Biochemist: An arginine on a strand, in a site it shares with two methionines, marks the surface in question on our target, a copper-binding protein from Alphaproteobacteria. The binder is a nanobody.

The target sequence is: MTEPKRKSRMMRKFMMAAAISAFSTVALAQTAPVDGQITKIDQAQGKITLKHGPIKNLDMDGMTMVFAVAEPAMLKAVKVGDKVKFEADRVNGRLTVTMIAKAN

The starting nanobody is: QLQLVESGGGLVQAGGSMRLSCAASRNIGLDILGWHRQAPGKQRELVAKISDLGTKYADSVKGRFTISRDNTKNTVYLQMNSLKVEDTAVYYCAAINLSEPDEYWGQGTQVTVSS

The two are predicted to dock like this:
Amino acid sequence: MTEPKRKSRMMRKFMMAAAISAFSTVALAQTAPVDGQITKIDQAQGKITLKHGPIKNLDMDGMTMVFAVAEPAMLKAVKVGDKVKFEADRVNGRLTVTMIAKAN
Amino acid sequence: QLQLVESGGGLVQAGGSMRLSCAASRNIGLDILGWHRQAPGKQRELVAKISDLGTKYADSVKGRFTISRDNTKNTVYLQMNSLKVEDTAVYYCAAINLSEPDEYWGQGTQVTVSS
């Protein structure tokens, strides 16, 4: 009877009292932080090269590769050599850093 | 730019075999290529990937599926043996180059395994 829809996987029953924690709903957390180290920054093109650990939501092993950045300002707060924690996802057909912060 | 076109899908009985092909519009020797699949109501999952450093497989297909590449034909293959009903899905070819953030996808080919 109940068909699966584009709803979050736990949403069917949570229109109830668990409002605070259930609705902070980690269902919006679709990526997880990954360790990385910046090897190159291209501010003009909005690109960053990261030597990174596995990225589970992208089915990637640890490697060094180029990402787009979601916001150009992300590149102004970091420099080559920085160890970071970051999140990445697919945005408009591009592998894109959506959050980045210095780890040290 | 890279265009990817899958072919070879269809209907097959459980225990059977099928080979998928992914034709690329340019040389792919420097790319990481992979096969993904999406079963009805499920999230898309990696099946296999290949680069010049080697191959990797999802645990659910190890020993049954083989990814291979023919760079003279710009084509990646997925040989699927001992097929199970659980392998029923749309299979997508995907590629990345490590020097660009772009990810390229084919349109997908349906594989249906009947019991």

How do they meet?

Structural biologist: Every structure and outcome here is computed, and none comes from a binding measurement. Numbering runs sequentially along each chain, without an antibody scheme. The nanobody's CDR3 lies against the target's strands, making backbone hydrogen bonds and reaching that arginine, R94. Its CDR2 faces an acidic target loop carrying D59 and D61. Each mutant is compared with its parent, the best design so far.

Biochemist: Judge the nanobody's S99K/E103R mutant: does binding to the target drop?

Structural biologist: Yes, predicted binding drops sharply. The parent's E103 makes a salt bridge with target R90 and a backbone hydrogen bond with target G93, while its S99 only grazes target V66. The mutant has no reliable placement. Setting one arginine against another is a likely cause, though the two swaps aren't separated.

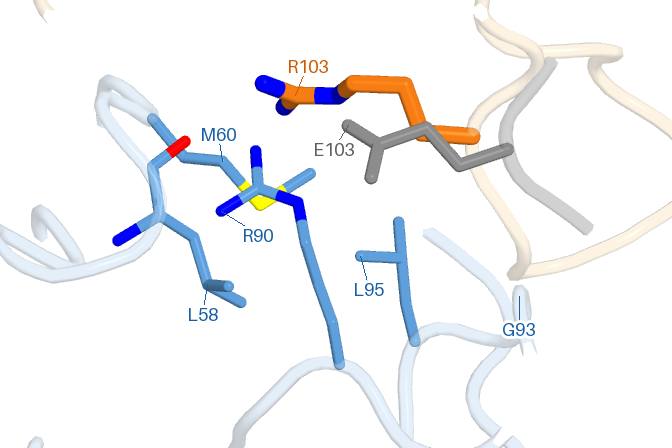
E103R near target R90, G93 and L95, with the old side chain gray, the new one orange and target residues blue. Dashes in these pictures mark polar contacts in a single prediction; the discussion ignores those that don't recur across predictions.

Biochemist: After S99G alone, does binding go down?

Structural biologist: Yes, it goes far down in the prediction, and no convincing complex forms. The serine's slight touch on target V66 doesn't explain that. Glycine may make CDR3 too flexible to hold its shape.

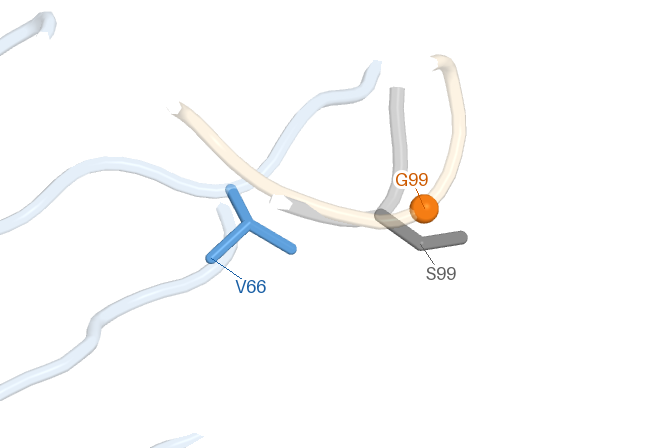
S99G beside target V66.

Biochemist: Does L33M/E100P sacrifice binding strength?

Structural biologist: Yes, much of the predicted strength is lost. The binder's L33, in CDR1, has no lasting target contact, and its E100 just brushes target M65 and V66, yet the mutant finds no dependable position. Proline could distort the loop here, or methionine could disturb the nanobody's own packing.

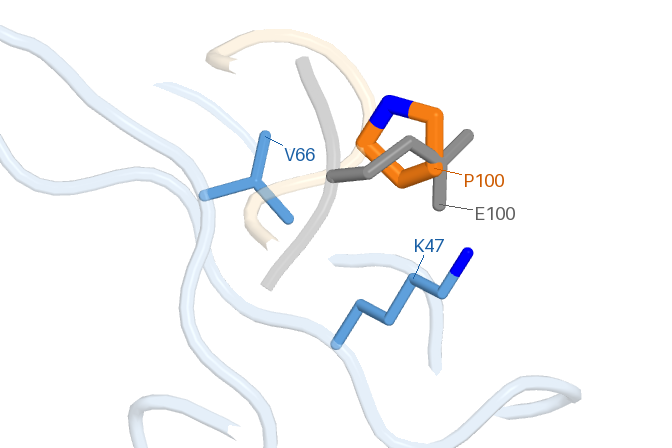
E100P near target K47 and V66.

Biochemist: Tell me what E100Q/D102S does to affinity for the target.

Structural biologist: It greatly lowers predicted affinity, leaving the binding mode uncertain. CDR3 loses two negative charges, including D102, the salt-bridge partner of target R94. That may suit this basic patch poorly, but neither swap can be blamed individually.

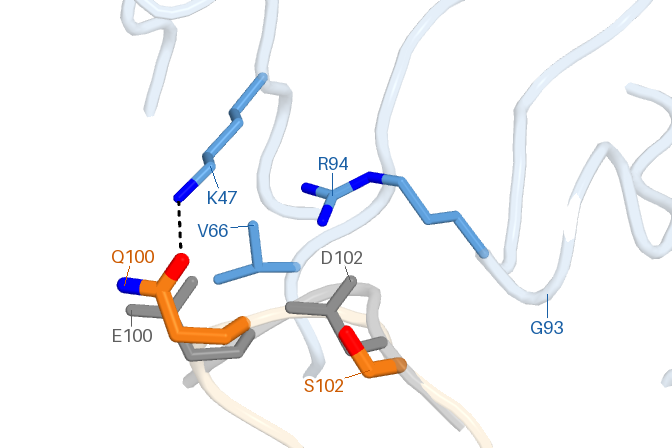
E100Q/D102S with target K47, V66, G93 and R94.

Biochemist: Judge I96L/D102L: does binding drop?

Structural biologist: Yes, modelled binding drops. The binder's L96 rests against target L95, which isoleucine only skimmed, and its L102 trades the salt bridge for packing against target G93 and R94. The backbone of binder E100 gains hydrogen bonds to target K47 and R94, while binder P101 gains packing with target L95 but leaves K47 and A68. The new contacts apparently don't repay the lost ones.

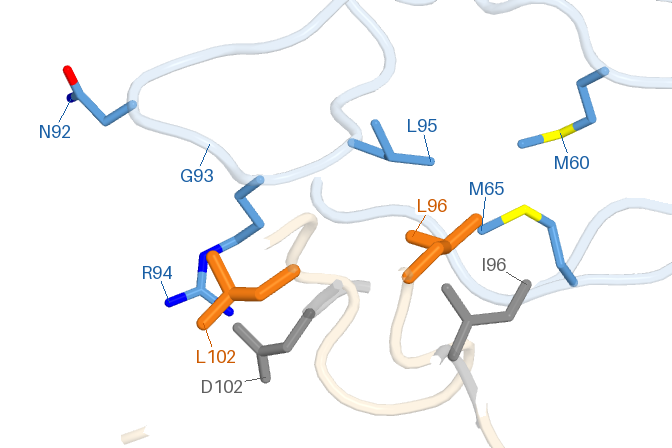
I96L/D102L among target M65, G93, R94 and L95.

Biochemist: After K49Q, does binding go down?

Structural biologist: No, it is predicted to go up instead, and this mutant becomes the parent. In CDR2, K49 forms a salt bridge with target D61; glutamine gives that up and only brushes target D59. However, binder K56, which also pairs with D61, gains a hydrogen bond to the backbone of D59. Perhaps one lysine settles against this acidic loop better without a second competing nearby.

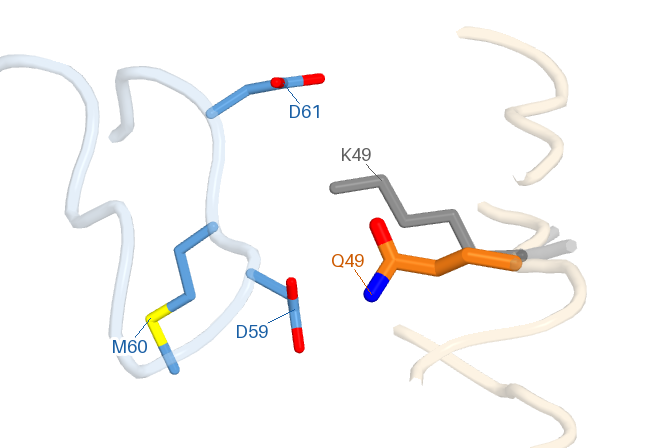
K49Q facing target D59, M60 and D61.

Biochemist: Does I96M/E100R sacrifice binding strength?

Structural biologist: Yes, the computed loss is large. Binder residue 96 moves its packing from target L95 to M60 and M65, and the new arginine makes only glancing contact with target M65 and V66. The whole nanobody shifts, so that its L46 and K56 lose their contacts with target D59. Changes in CDR3 can evidently cost contacts elsewhere in the interface.

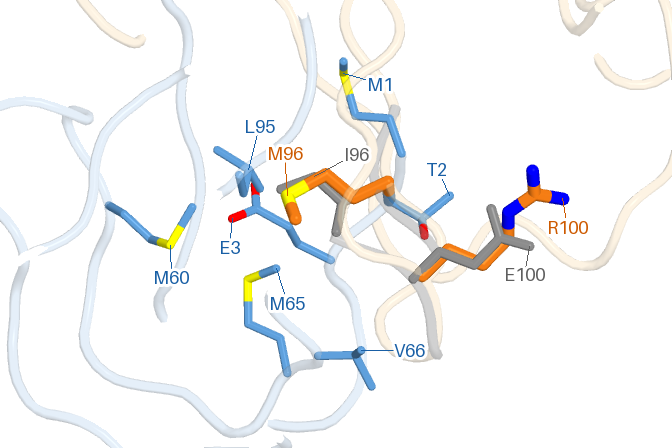
I96M/E100R with target M60, M65, V66 and L95.

Biochemist: Tell me what S99R/D102T does to affinity.

Structural biologist: It leaves predicted affinity about unchanged, so the parent stays. Arginine grazes target V66 as serine does. Threonine gives up the salt bridge and sits lightly by target G93 and R94. That bridge therefore looks dispensable, unless the other swap compensates for it.

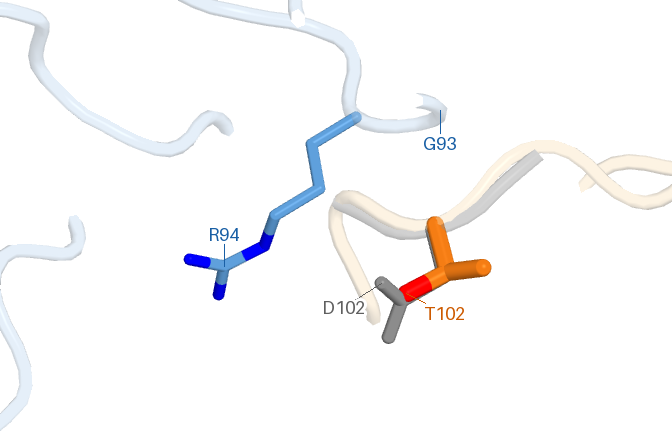
D102T beside target G93 and R94.

Biochemist: Judge I96H/S99V: does binding drop?

Structural biologist: No, predicted binding climbs, and both swaps join K49Q in the parent. Histidine keeps isoleucine's packing against target L95 and adds M65, while binder L98 gains contact with target M63. Valine, like serine, hardly meets target V66. The flat ring may span the hydrophobic patch better, and valine may favor an extended backbone, but this pair alone can't divide the credit.

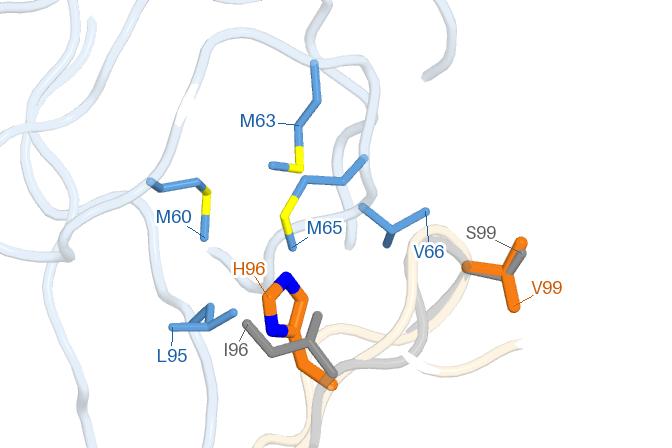
I96H/S99V with target M63, M65, V66 and L95.

Biochemist: After E100G/E103D, does binding go down?

Structural biologist: Yes, it goes down steeply in the model, with no trustworthy docking. In this parent, E100 forms a salt bridge with target K47, and E103 lies against target R90 and L95 while pairing with the arginine's charge. Aspartate may be too short for that job, and glycine both removes a charge and loosens the loop. Either could be responsible.

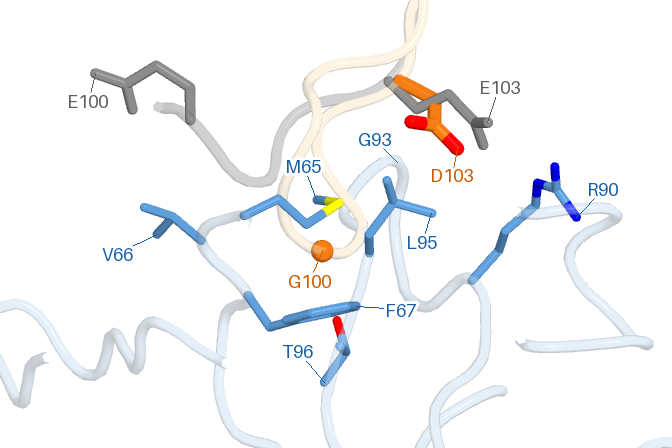
E100G/E103D near target V66, R90, G93 and L95.

Biochemist: Does H96V sacrifice binding strength?

Structural biologist: Yes, predicted strength suffers badly. Where histidine presses on target M65 and L95, valine scarcely reaches L95, and binder L98 loses target M63. This single swap shows that position 96 matters in its own right, probably because it takes a longer side chain to cover the patch.

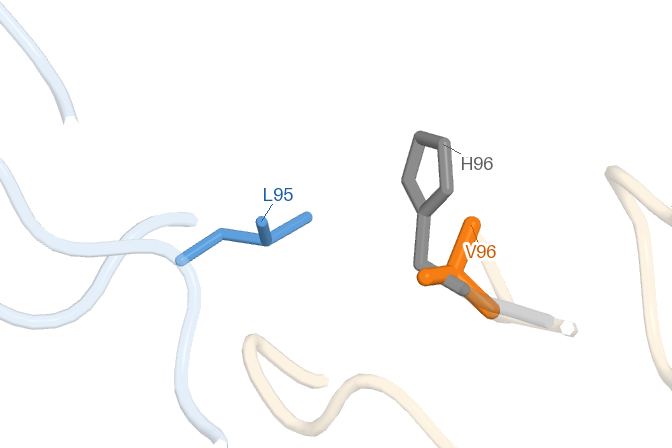
H96V beside target L95.

Biochemist: Tell me what V99M does to affinity.

Structural biologist: It leaves expected affinity much the same, and valine stays. Both side chains only skim target V66. Binder L98 loses its packing against target M63 here too, so that contact alone seems not to be decisive.

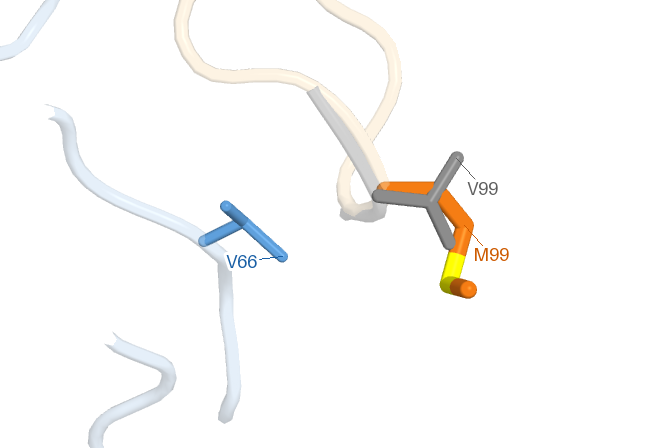
V99M beside target V66.

Biochemist: Judge E100L: does binding drop?

Structural biologist: Yes, computed binding drops a long way. The salt bridge to target K47 gives way to faint contacts with target K47, M65 and V66, and binder L98 again comes off target M63. In this parent, leucine seems to surrender a useful charge pair without finding packing to replace it.

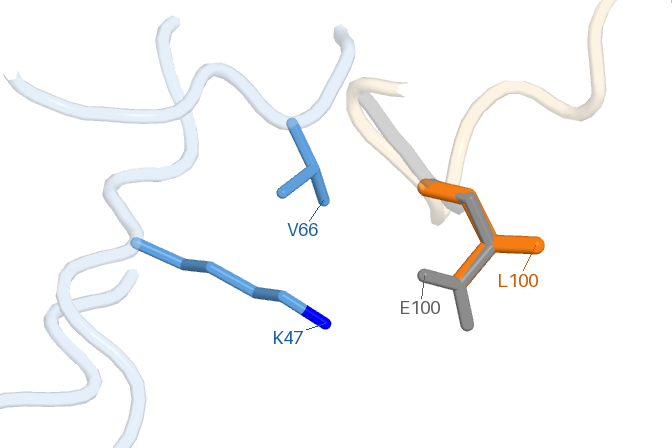
E100L near target K47 and V66.

Biochemist: After P101Y/D102N, does binding go down?

Structural biologist: Yes, it is predicted to fall heavily, and the mutant has no settled position. The parent's P101 nestles among target K47, V66, F67, A68 and R94, with a backbone hydrogen bond to target L95. Tyrosine is probably too bulky there. Asparagine also removes the charge that pairs with R94, although the earlier mutant containing D102T tolerates such a loss.

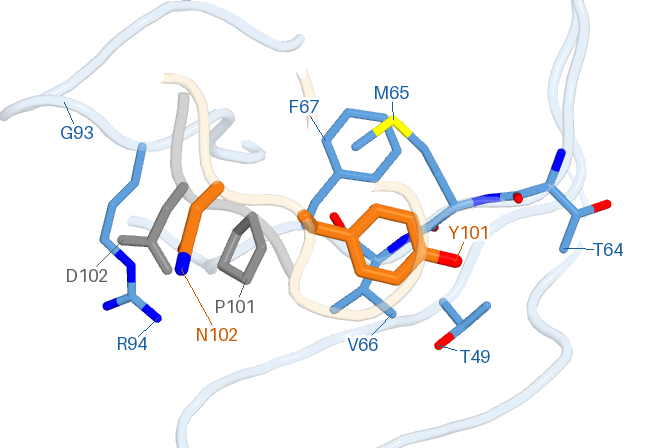
P101Y/D102N among target V66, F67, G93 and R94.

Biochemist: Does L98P sacrifice binding strength?

Structural biologist: No, predicted strength improves, and the swap is carried into the parent. Like leucine, proline lies against target M63 and M65 and makes a backbone hydrogen bond with target V66, which it can accept through its carbonyl. The contacts thus don't explain the gain. My inference is that the ring holds CDR3 close to its bound shape.

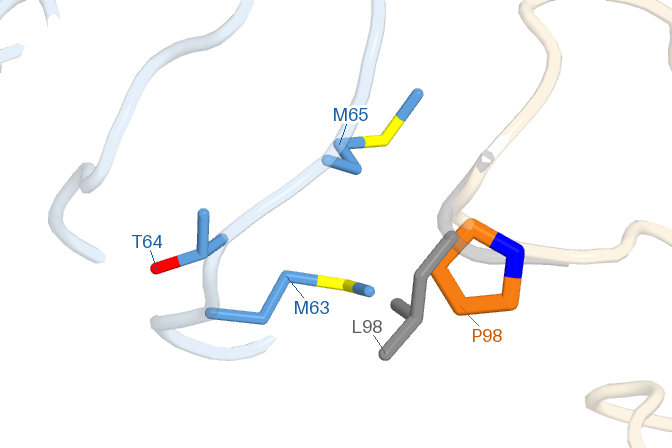
L98P against target M63, T64 and M65.

Biochemist: Tell me what E100Y does to affinity.

Structural biologist: It leaves modelled affinity about level, so glutamate stays. In the parent carrying P98, E100 no longer bridges to target K47 and merely brushes target V66, as tyrosine does. Having no bridge to lose may be why this swap fares differently from E100L, though the replacement side chains also differ.

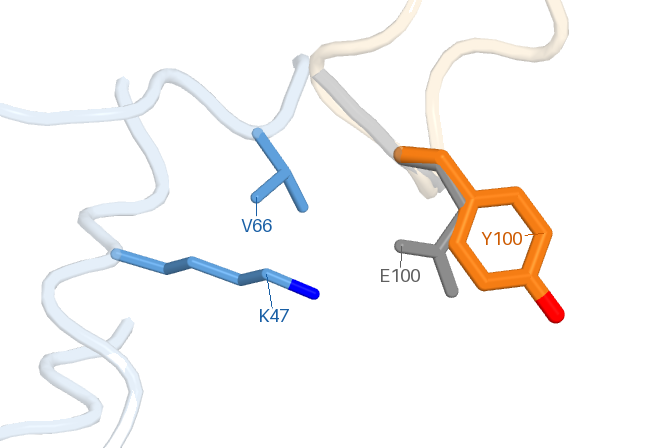
E100Y near target K47 and V66.

Biochemist: Judge P101R: does binding drop?

Structural biologist: Yes, predicted binding drops severely, and no credible complex remains. Here the binder's P101 changes alone, so the loss belongs to that position. A long, positive side chain probably fits badly in proline's compact seat by target V66, F67 and A68, especially with target K47 and R94 alongside.

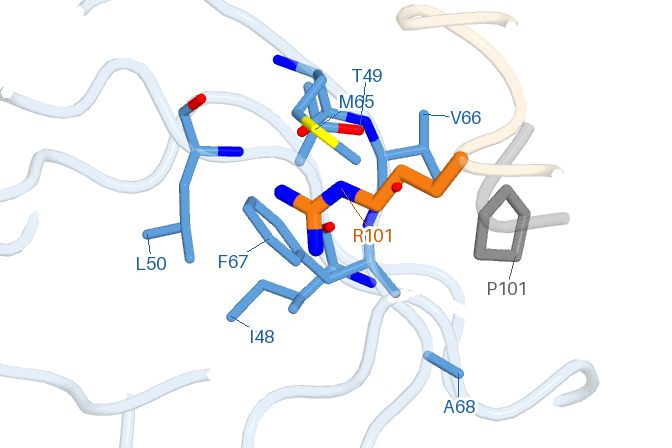
P101R near target V66, F67 and A68.

Biochemist: Which design comes out best overall?

Structural biologist: The one carrying K49Q/I96H/L98P/S99V. It is predicted to bind far better than the starting nanobody, and its interface is modelled with confidence.

Its sequence is: QLQLVESGGGLVQAGGSMRLSCAASRNIGLDILGWHRQAPGKQRELVAQISDLGTKYADSVKGRFTISRDNTKNTVYLQMNSLKVEDTAVYYCAAHNPVEPDEYWGQGTQVTVSS

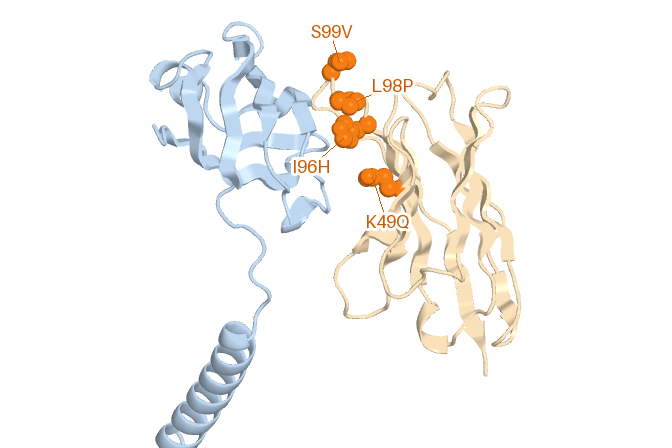
The whole final complex, with the target pale blue, the binder pale orange and the side chains that differ from the start as orange spheres.

Biochemist: So what does this target want from a binder?

Structural biologist: The predictions favor a CDR3 that holds its backbone against target V66, G93 and L95 and covers the nearby hydrophobic side chains. Three rings in the binder do much of that packing: H96 against target M65 and L95, P98 against target M63 and M65, and P101 in the seat by target V66 and F67.

Acidic side chains complement the basic residues around this patch. Binder E103 pairs with target R90 and looks worth keeping, although it never changes alone. The bridge from binder D102 to target R94 appears more negotiable, and the value of binder E100 may depend on whether it reaches target K47. Binder position 99 accepts serine, valine or methionine.

Outside CDR3, the predictions favor neutral glutamine over lysine at binder position 49, leaving K56 to engage target D59 and D61. The binder's I32, Q43 and L46 add contacts with target M63, Q30 and D59, respectively.

What they disfavor in the binder is glycine at 99, a short side chain such as valine at 96, leucine in place of a salt-bridged E100, a large residue in place of P101 and, probably, a positive charge facing target R90.